Q: The surface this nanobody covers on its target, an acyl carrier protein from unclassified Candidatus Omnitrophota, is mostly helical, with hydrophobic side chains set among charged ones. How are substitutions there judged?

Target: MAAIKTENLEKELRSLIAEIIEVEEEKITLDASFVEDLGMDSMMALEILAAIEKKYKLRVPEEHLTKITNLKQVLNTTKEFLGKK

Starting nanobody: QVQLVESGGGSVQAGGSLRLSCAASGKLSYIETYGWFRQAPGKEREGVAALRASSGGTYYADSVKGRFTVSLDNAKNTVYLQMNSLKPEDTALYYCAALGFGKDSSGEDYLKFYWGQGTQVTVSA

In silico complex, binder last:
């Protein structure tokens, strides 16, 4: 079983999110608001969720779905549930 | 709040078609996106299709592009998933979802999901 390192995970998530929101990766800082700063809508948020769950073969519990709002929150949420496979 | 009730599931042979419905009720004015997810036994949940409520823009997972179509009847507040050319791999419990953003007490955005109970689709070879 391959382990995903934090540095690789952050880079992978930034690239995935940049593709879906259609912004340059450099604009996706840890604290940049996807909605207010980057123009994400809820369909893009759904796409990001679906892509993350598919890519990492995990399920984000409902109480954590609210956290698809900046890269830091997505990264922390993904790390939390990656170890529970 | 928002309630979602799915219907239209059933059993069909490979190559067949089914149309799922999701009747939405409650406070729908802040819902921005409707979506369909599915989960097969022993597998992770998969996003299938989504539709922007205001513009009609759509998203489809690669595994269903060209075979599935999502649509919305605003008069009935009902979201549909037309499933054509069904394969055994499409067998799953299908969930309707409705999504919008809210603000928490700190002023930060949060994503609110509403889910239905699911409707079973079974595709036999």

A: Each variant is compared with the baseline, the best design so far. All structures and effects come from computer prediction, not measurement. Numbering is sequential along each chain, not by an antibody scheme.

Q: In the binder, T33 hydrogen-bonds to target S42 and the M43 backbone, G35 grazes target L46, and L111 rests against target A45, T66 and I68. True or false: T33→S/G35→L/L111→H strengthens binding.

A: False; predicted binding is far weaker, with no reliable placement on the target. Added bulk at 35 or a polar ring at 111 could be responsible, but the effects cannot be separated.

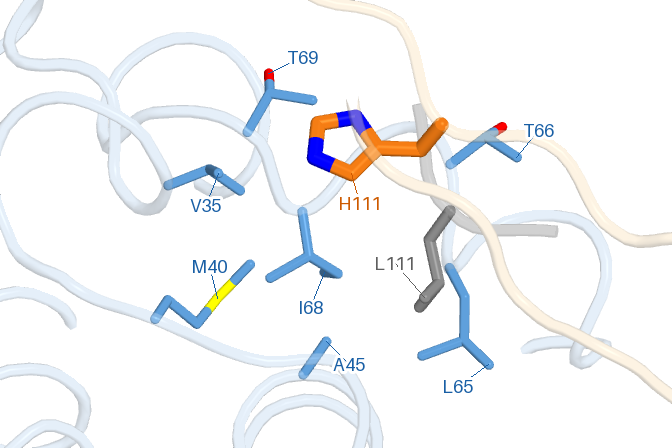
L111→H near target A45, T66 and I68, with the old side chain gray, the new one orange and target residues blue. In every panel, a dashed line is a polar contact in that particular model; a bond that most other predictions lack is treated as absent in the text.

Q: Binder E32, in CDR1, hydrogen-bonds to both the side chain and backbone of target S42. Does E32→Y improve binding, or is it a liability?

A: It's a severe liability in the prediction, which yields no trustworthy complex. A rigid aromatic ring probably cannot reproduce the glutamate's hydrogen bonds.

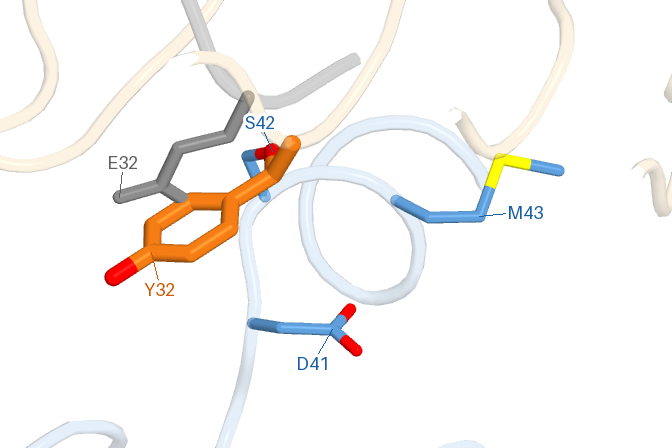
E32→Y beside target D41, S42 and M43.

Q: In CDR3, G107 brushes target E36, L111 meets target A45, T66 and I68, and F113 lies on target L49 and L65. How does G107→S/L111→I/F113→W affect recognition?

A: Predicted recognition suffers badly, and the binder's position becomes uncertain. Both hydrophobic residues stay hydrophobic, so shape may be the trouble, though losing the flexible glycine could also matter.

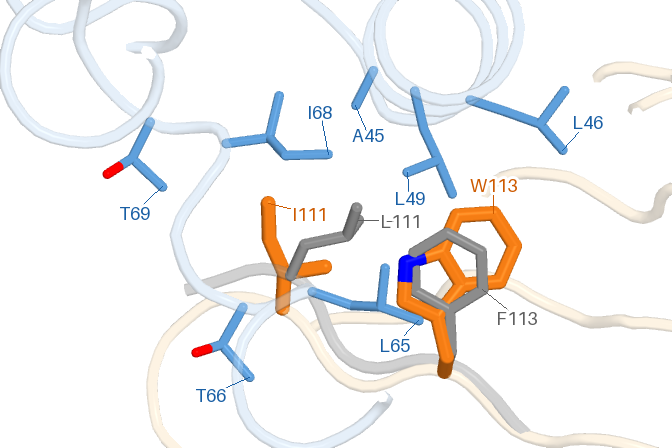
L111→I and F113→W, overlaid on the baseline pose, near target L49, L65, T66 and I68.

Q: Binder T33 both hydrogen-bonds to and nestles against target S42 and M43. True or false: T33→L alone strengthens binding.

A: False; binding is predicted to be much weaker, with no dependable docking. Leucine is larger and has no hydroxyl, so it likely gives up polar contacts while crowding the site.

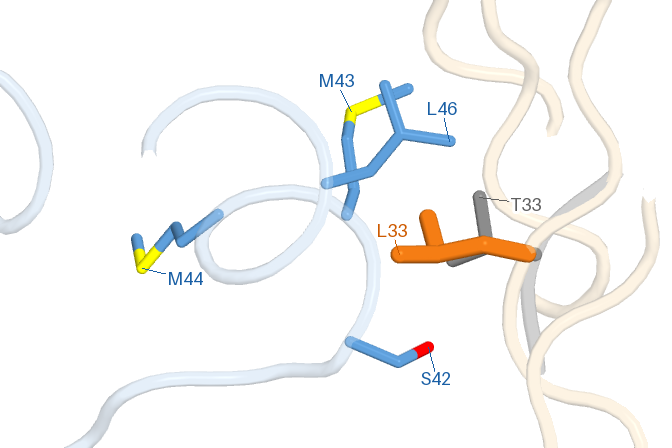
T33→L, overlaid on the baseline pose, near target S42, M43 and L46.

Q: Binder G35, in CDR1, only skims target L46. Is G35→N an improvement or a liability?

A: A major predicted liability, leaving no convincing bound arrangement. The faint original contact explains little, but there may be no room for a side chain, which would also fit the variant containing G35→L.

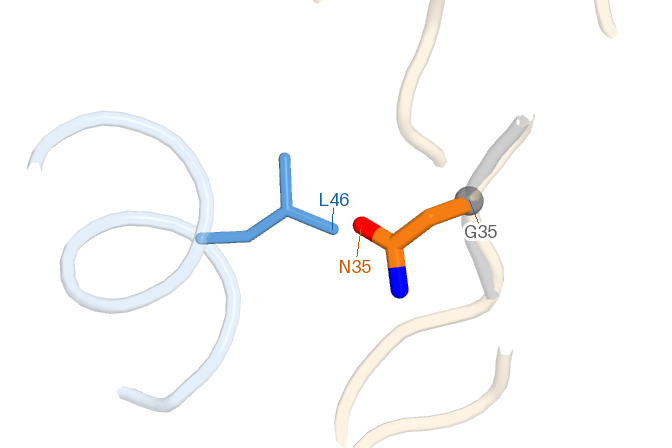
G35→N, overlaid on the baseline pose, beside target L46.

Q: Back at binder E32 and its hydrogen bonds to target S42, can you help me understand the effect of E32→Q?

A: Predicted recognition improves, and this becomes the baseline. Q32 keeps the hydrogen bonds and also settles against target D41. Glutamine offers glutamate's reach without its negative charge, which probably suits an acidic neighbour and avoids tyrosine's bulk. Elsewhere, binder D62 gains a salt bridge to target K54, and binder Y59 reaches target A50.

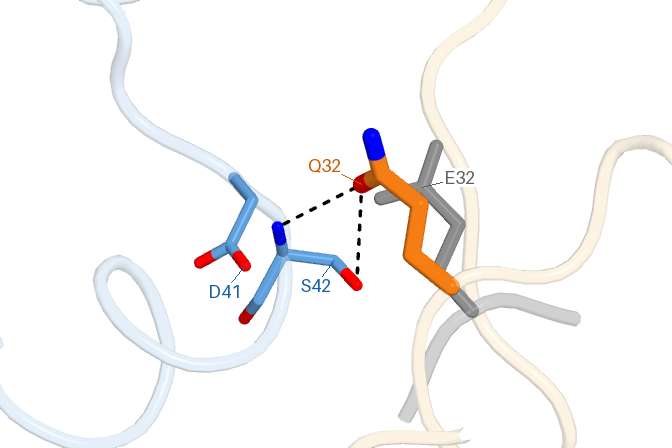
E32→Q beside target D41 and S42.

Q: Binder Q32 and T33 now hold the target's D41 to M43 stretch, while binder Y110 leans on target T66. True or false: Q32→S/T33→W/Y110→L strengthens binding.

A: False; modelled binding falls sharply and no credible complex emerges. Serine may be too short to reach target S42 and tryptophan too large to fit beside it, though no single substitution can be blamed.

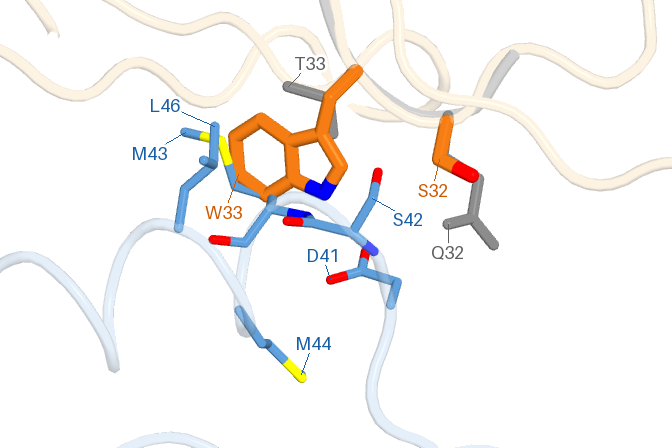
Q32→S and T33→W, overlaid on the baseline pose, near target D41, S42 and M43.

Q: Binder L51, in CDR2, hardly meets target M43, and F101, in CDR3, sits against target V35, M40, D41 and S42. Does L51→I/F101→Y help or hurt?

A: It is predicted to hurt greatly, with the binding position unresolved. Tyrosine's hydroxyl may be unwelcome in that partly hydrophobic niche, or isoleucine's branching may disturb CDR2.

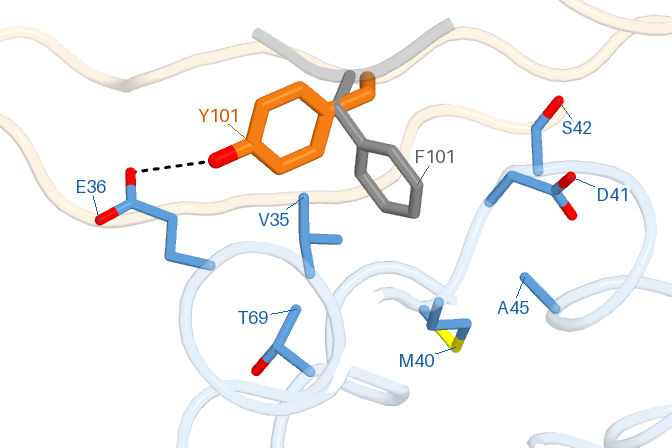
F101→Y near target V35, M40, D41 and S42.

Q: Binder G57, in CDR2, has only glancing contact with target M43. What does G57→S do to recognition?

A: Predicted recognition looks essentially the same, so the baseline stays. Serine is just as marginal to M43, suggesting room for a small side chain but little for it to do.

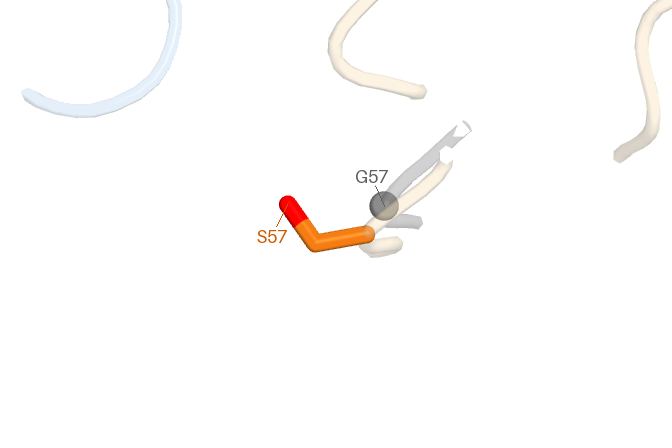
G57→S, with no target residue close enough to be drawn.

Q: In CDR3, G102 has no lasting target contact, and D109 touches target V35 while lying near the like-charged target E36. True or false: G102→K/D109→P strengthens binding.

A: True, predicted binding improves, and both join Q32 in the baseline. P109 lies against V35 and E36, while K102 still makes no stable contact. Proline removes a repelling charge and may stiffen the loop, and lysine may complement the acidic surface from a distance; either could contribute. The gain comes despite binder E108 now lying near target E36.

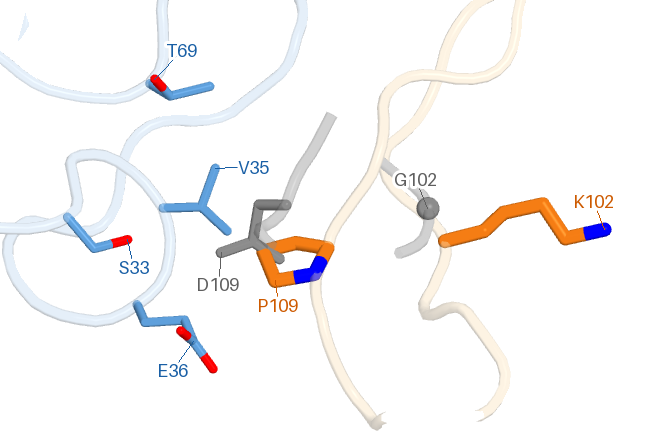
G102→K and D109→P, with target V35, E36 and T69.

Q: Binder A53, in CDR2, makes no consistent contact with the target. Is A53→P a benefit or a liability?

A: Neither; it's neutral in the prediction and is not kept. Proline stays clear of the target too, and the loop apparently tolerates it, although binder L111 loses a contact with target S42.

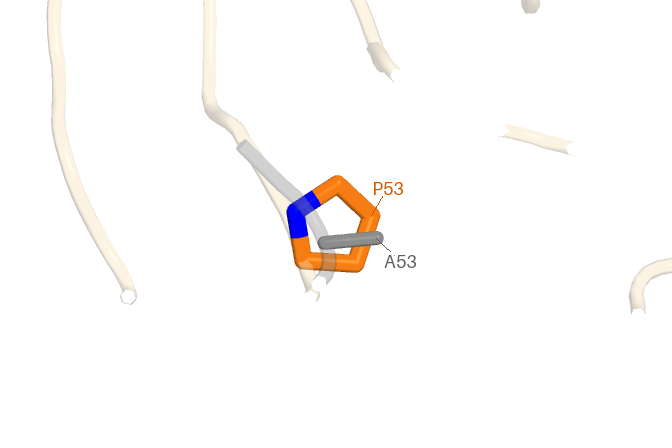
A53→P, with no target residue near enough to show.

Q: Binder G100 just brushes target S42, and F101 covers target V35, M40, D41 and S42. How does recognition respond to G100→A/F101→I?

A: Predicted recognition suffers, and the pair is dropped. I101 no longer reaches target M40, and A100 has no regular contact. Binder Q32 also leaves target D41, and binder L99 loses a backbone hydrogen bond to target S42. Isoleucine may fill the niche less well than phenylalanine, or alanine may shift the loop.

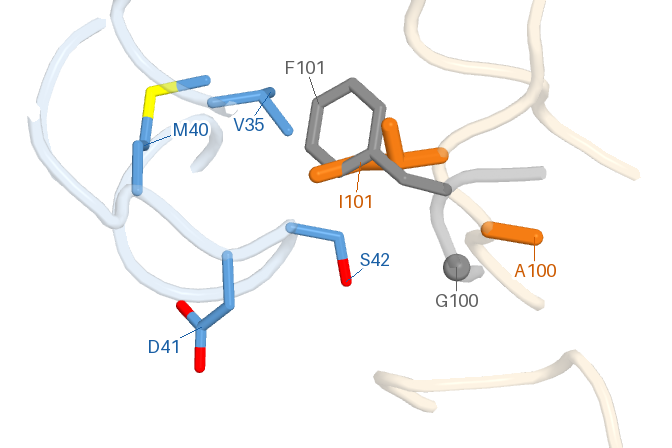
G100→A and F101→I near target V35, M40, D41 and S42.

Q: Binder T33 bonds to target S42 and M43, L99 lies on target L46 with its backbone bonded to S42, and E108 is near target E36. True or false: T33→A/L99→E/E108→N strengthens binding.

A: False; expected binding is far weaker, without a reliable pose. Any relief from removing the charge at 108 is probably outweighed by losing threonine's hydroxyl, putting an acid against a leucine, or both.

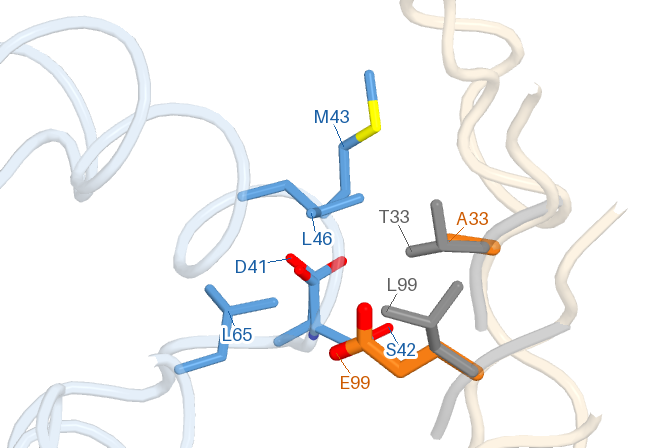
T33→A and L99→E, overlaid on the baseline pose, near target S42, M43 and L46.

Q: Binder L51 grazes target M43, while R52 lies along M43 and forms a salt bridge with target D41. Does L51→M/R52→F improve binding, or is it a liability?

A: It's a large predicted liability, and the binder finds no well-defined position. Phenylalanine might suit methionine but cannot pair with aspartate. That is a plausible cause, though L51→M is not tested separately.

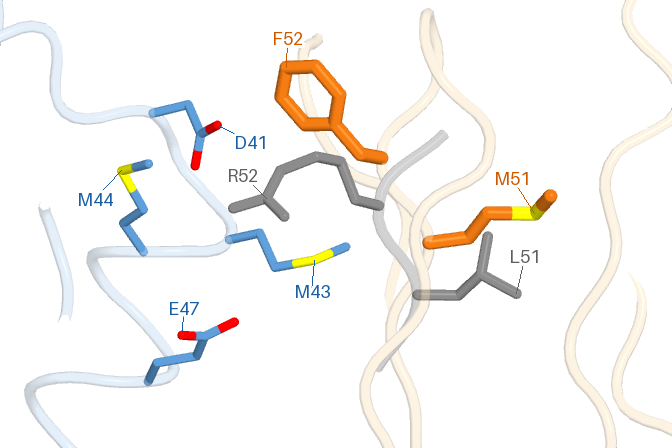
L51→M and R52→F near target D41, M43 and E47.

Q: Binder G57 still only skims target M43. What is the effect of G57→S now that the baseline carries K102 and P109?

A: Predicted recognition again looks essentially the same, and the glycine stays. The contact remains faint, as expected at the edge of an interface.

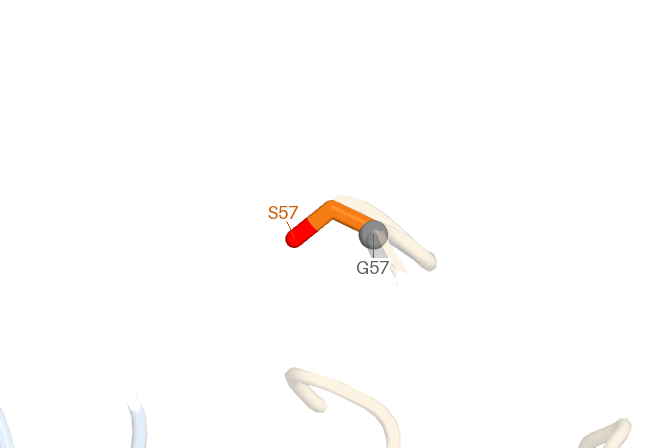
G57→S, without any target residue in drawing range.

Q: The binder's A50, in CDR2, now rests on target M43. True or false: A50→T strengthens binding.

A: False; predicted binding gets much weaker. T50 touches target L46 instead of M43, and a new salt bridge from binder E44 to target R59 does not compensate. The branched, more polar side chain probably fits poorly in a tight hydrophobic spot.

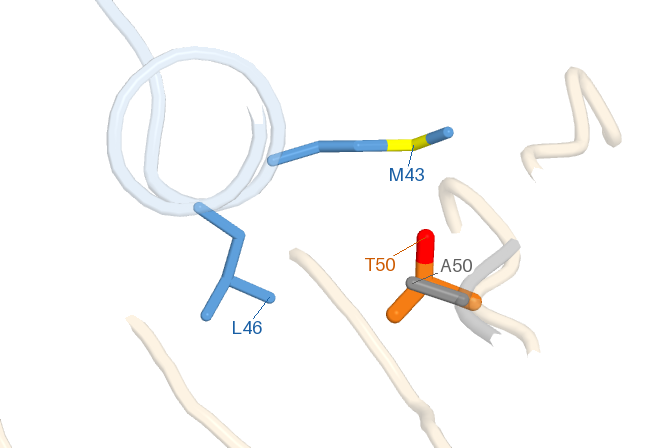
A50→T beside target M43 and L46.

Q: Binder R52 pairs with target D41 and lies along M43, while binder K103 now scarcely reaches target E36. Does R52→K/K103→R help or hurt?

A: It hurts badly in the prediction. K52 keeps the same partners and R103 forms a salt bridge with E36, so their own contacts don't explain it. However, binder Q32 loses target D41 and binder L99 loses its hydrogen bond to target S42. Preserving charge may not preserve the geometry of this cluster.

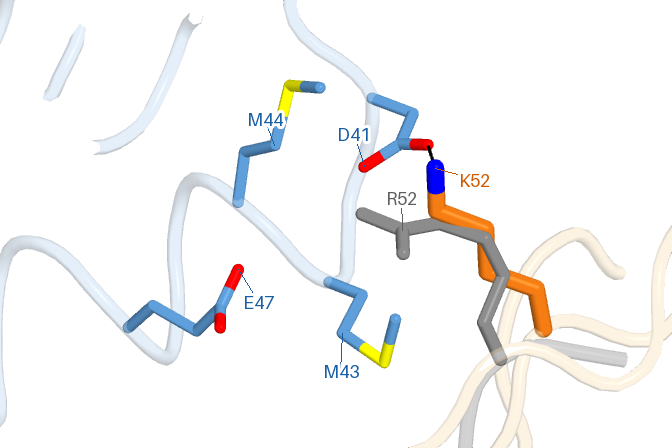
R52→K near target D41, M43 and E47.

Q: Binder S29, in CDR1, has no persistent contact, G57 grazes target M43, and F113 rests on target E62 and L65. Can you explain how S29→G/G57→S/F113→I affects recognition?

A: Predicted recognition improves, and all three are kept. G29 stays off the target, S57 remains marginal, and I113 only brushes E62 and L65, so these contacts don't account for the gain. G57→S was neutral alone, which points toward the other substitutions or the combination. A more flexible CDR1 or less bulk at 113 may let the binder seat better.

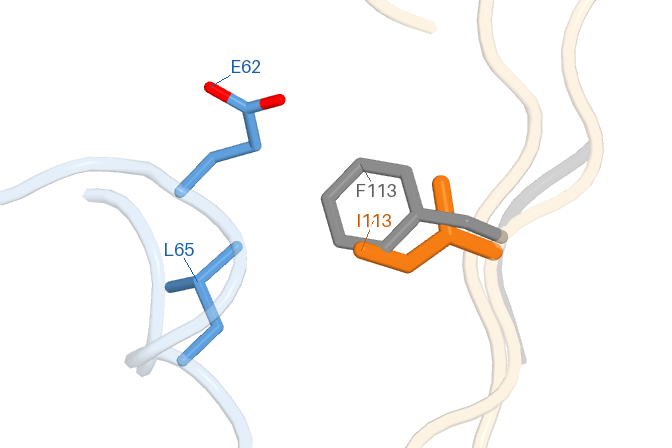
F113→I beside target E62 and L65.

Q: Which design is best overall?

A: That one, carrying S29→G/E32→Q/G57→S/G102→K/D109→P/F113→I. It is predicted to bind far better than the starting nanobody, with a confidently modelled interface.

Final nanobody: QVQLVESGGGSVQAGGSLRLSCAASGKLGYIQTYGWFRQAPGKEREGVAALRASSGSTYYADSVKGRFTVSLDNAKNTVYLQMNSLKPEDTALYYCAALGFKKDSSGEPYLKIYWGQGTQVTVSA

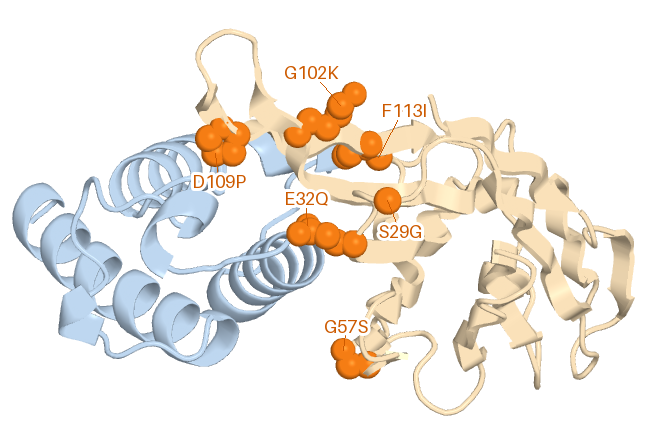
The final complex, with the target pale blue, the binder pale orange and side chains that differ from the start as orange spheres.

Q: What does this target want from a binder?

A: The predictions favor a close fit around target D41, S42 and M43. On the binder, that means a neutral hydrogen-bonding glutamine at 32, threonine at 33 and arginine at 52 to pair with D41.

They also favor nonpolar contacts around that centre: binder A50 on target M43, L99 on target L46, F101 on target V35 and M40, P109 on target V35 and E36, and L111 on target S42 and L65. Farther out, the framework supplies salt bridges, from binder R45 to target E62, binder E46 to target R59 and binder D62 to target K54, though none is tested by substitution.

Binder positions 53 and 57 tolerate the modest changes tried. The predictions argue against enlarging binder G35 or A50, putting bulky residues at 32 or 33, and keeping an acid at 32 or, less certainly, at 109. They also counsel caution with conservative-looking swaps at 52, 101 and 111, although that evidence comes only from combined substitutions.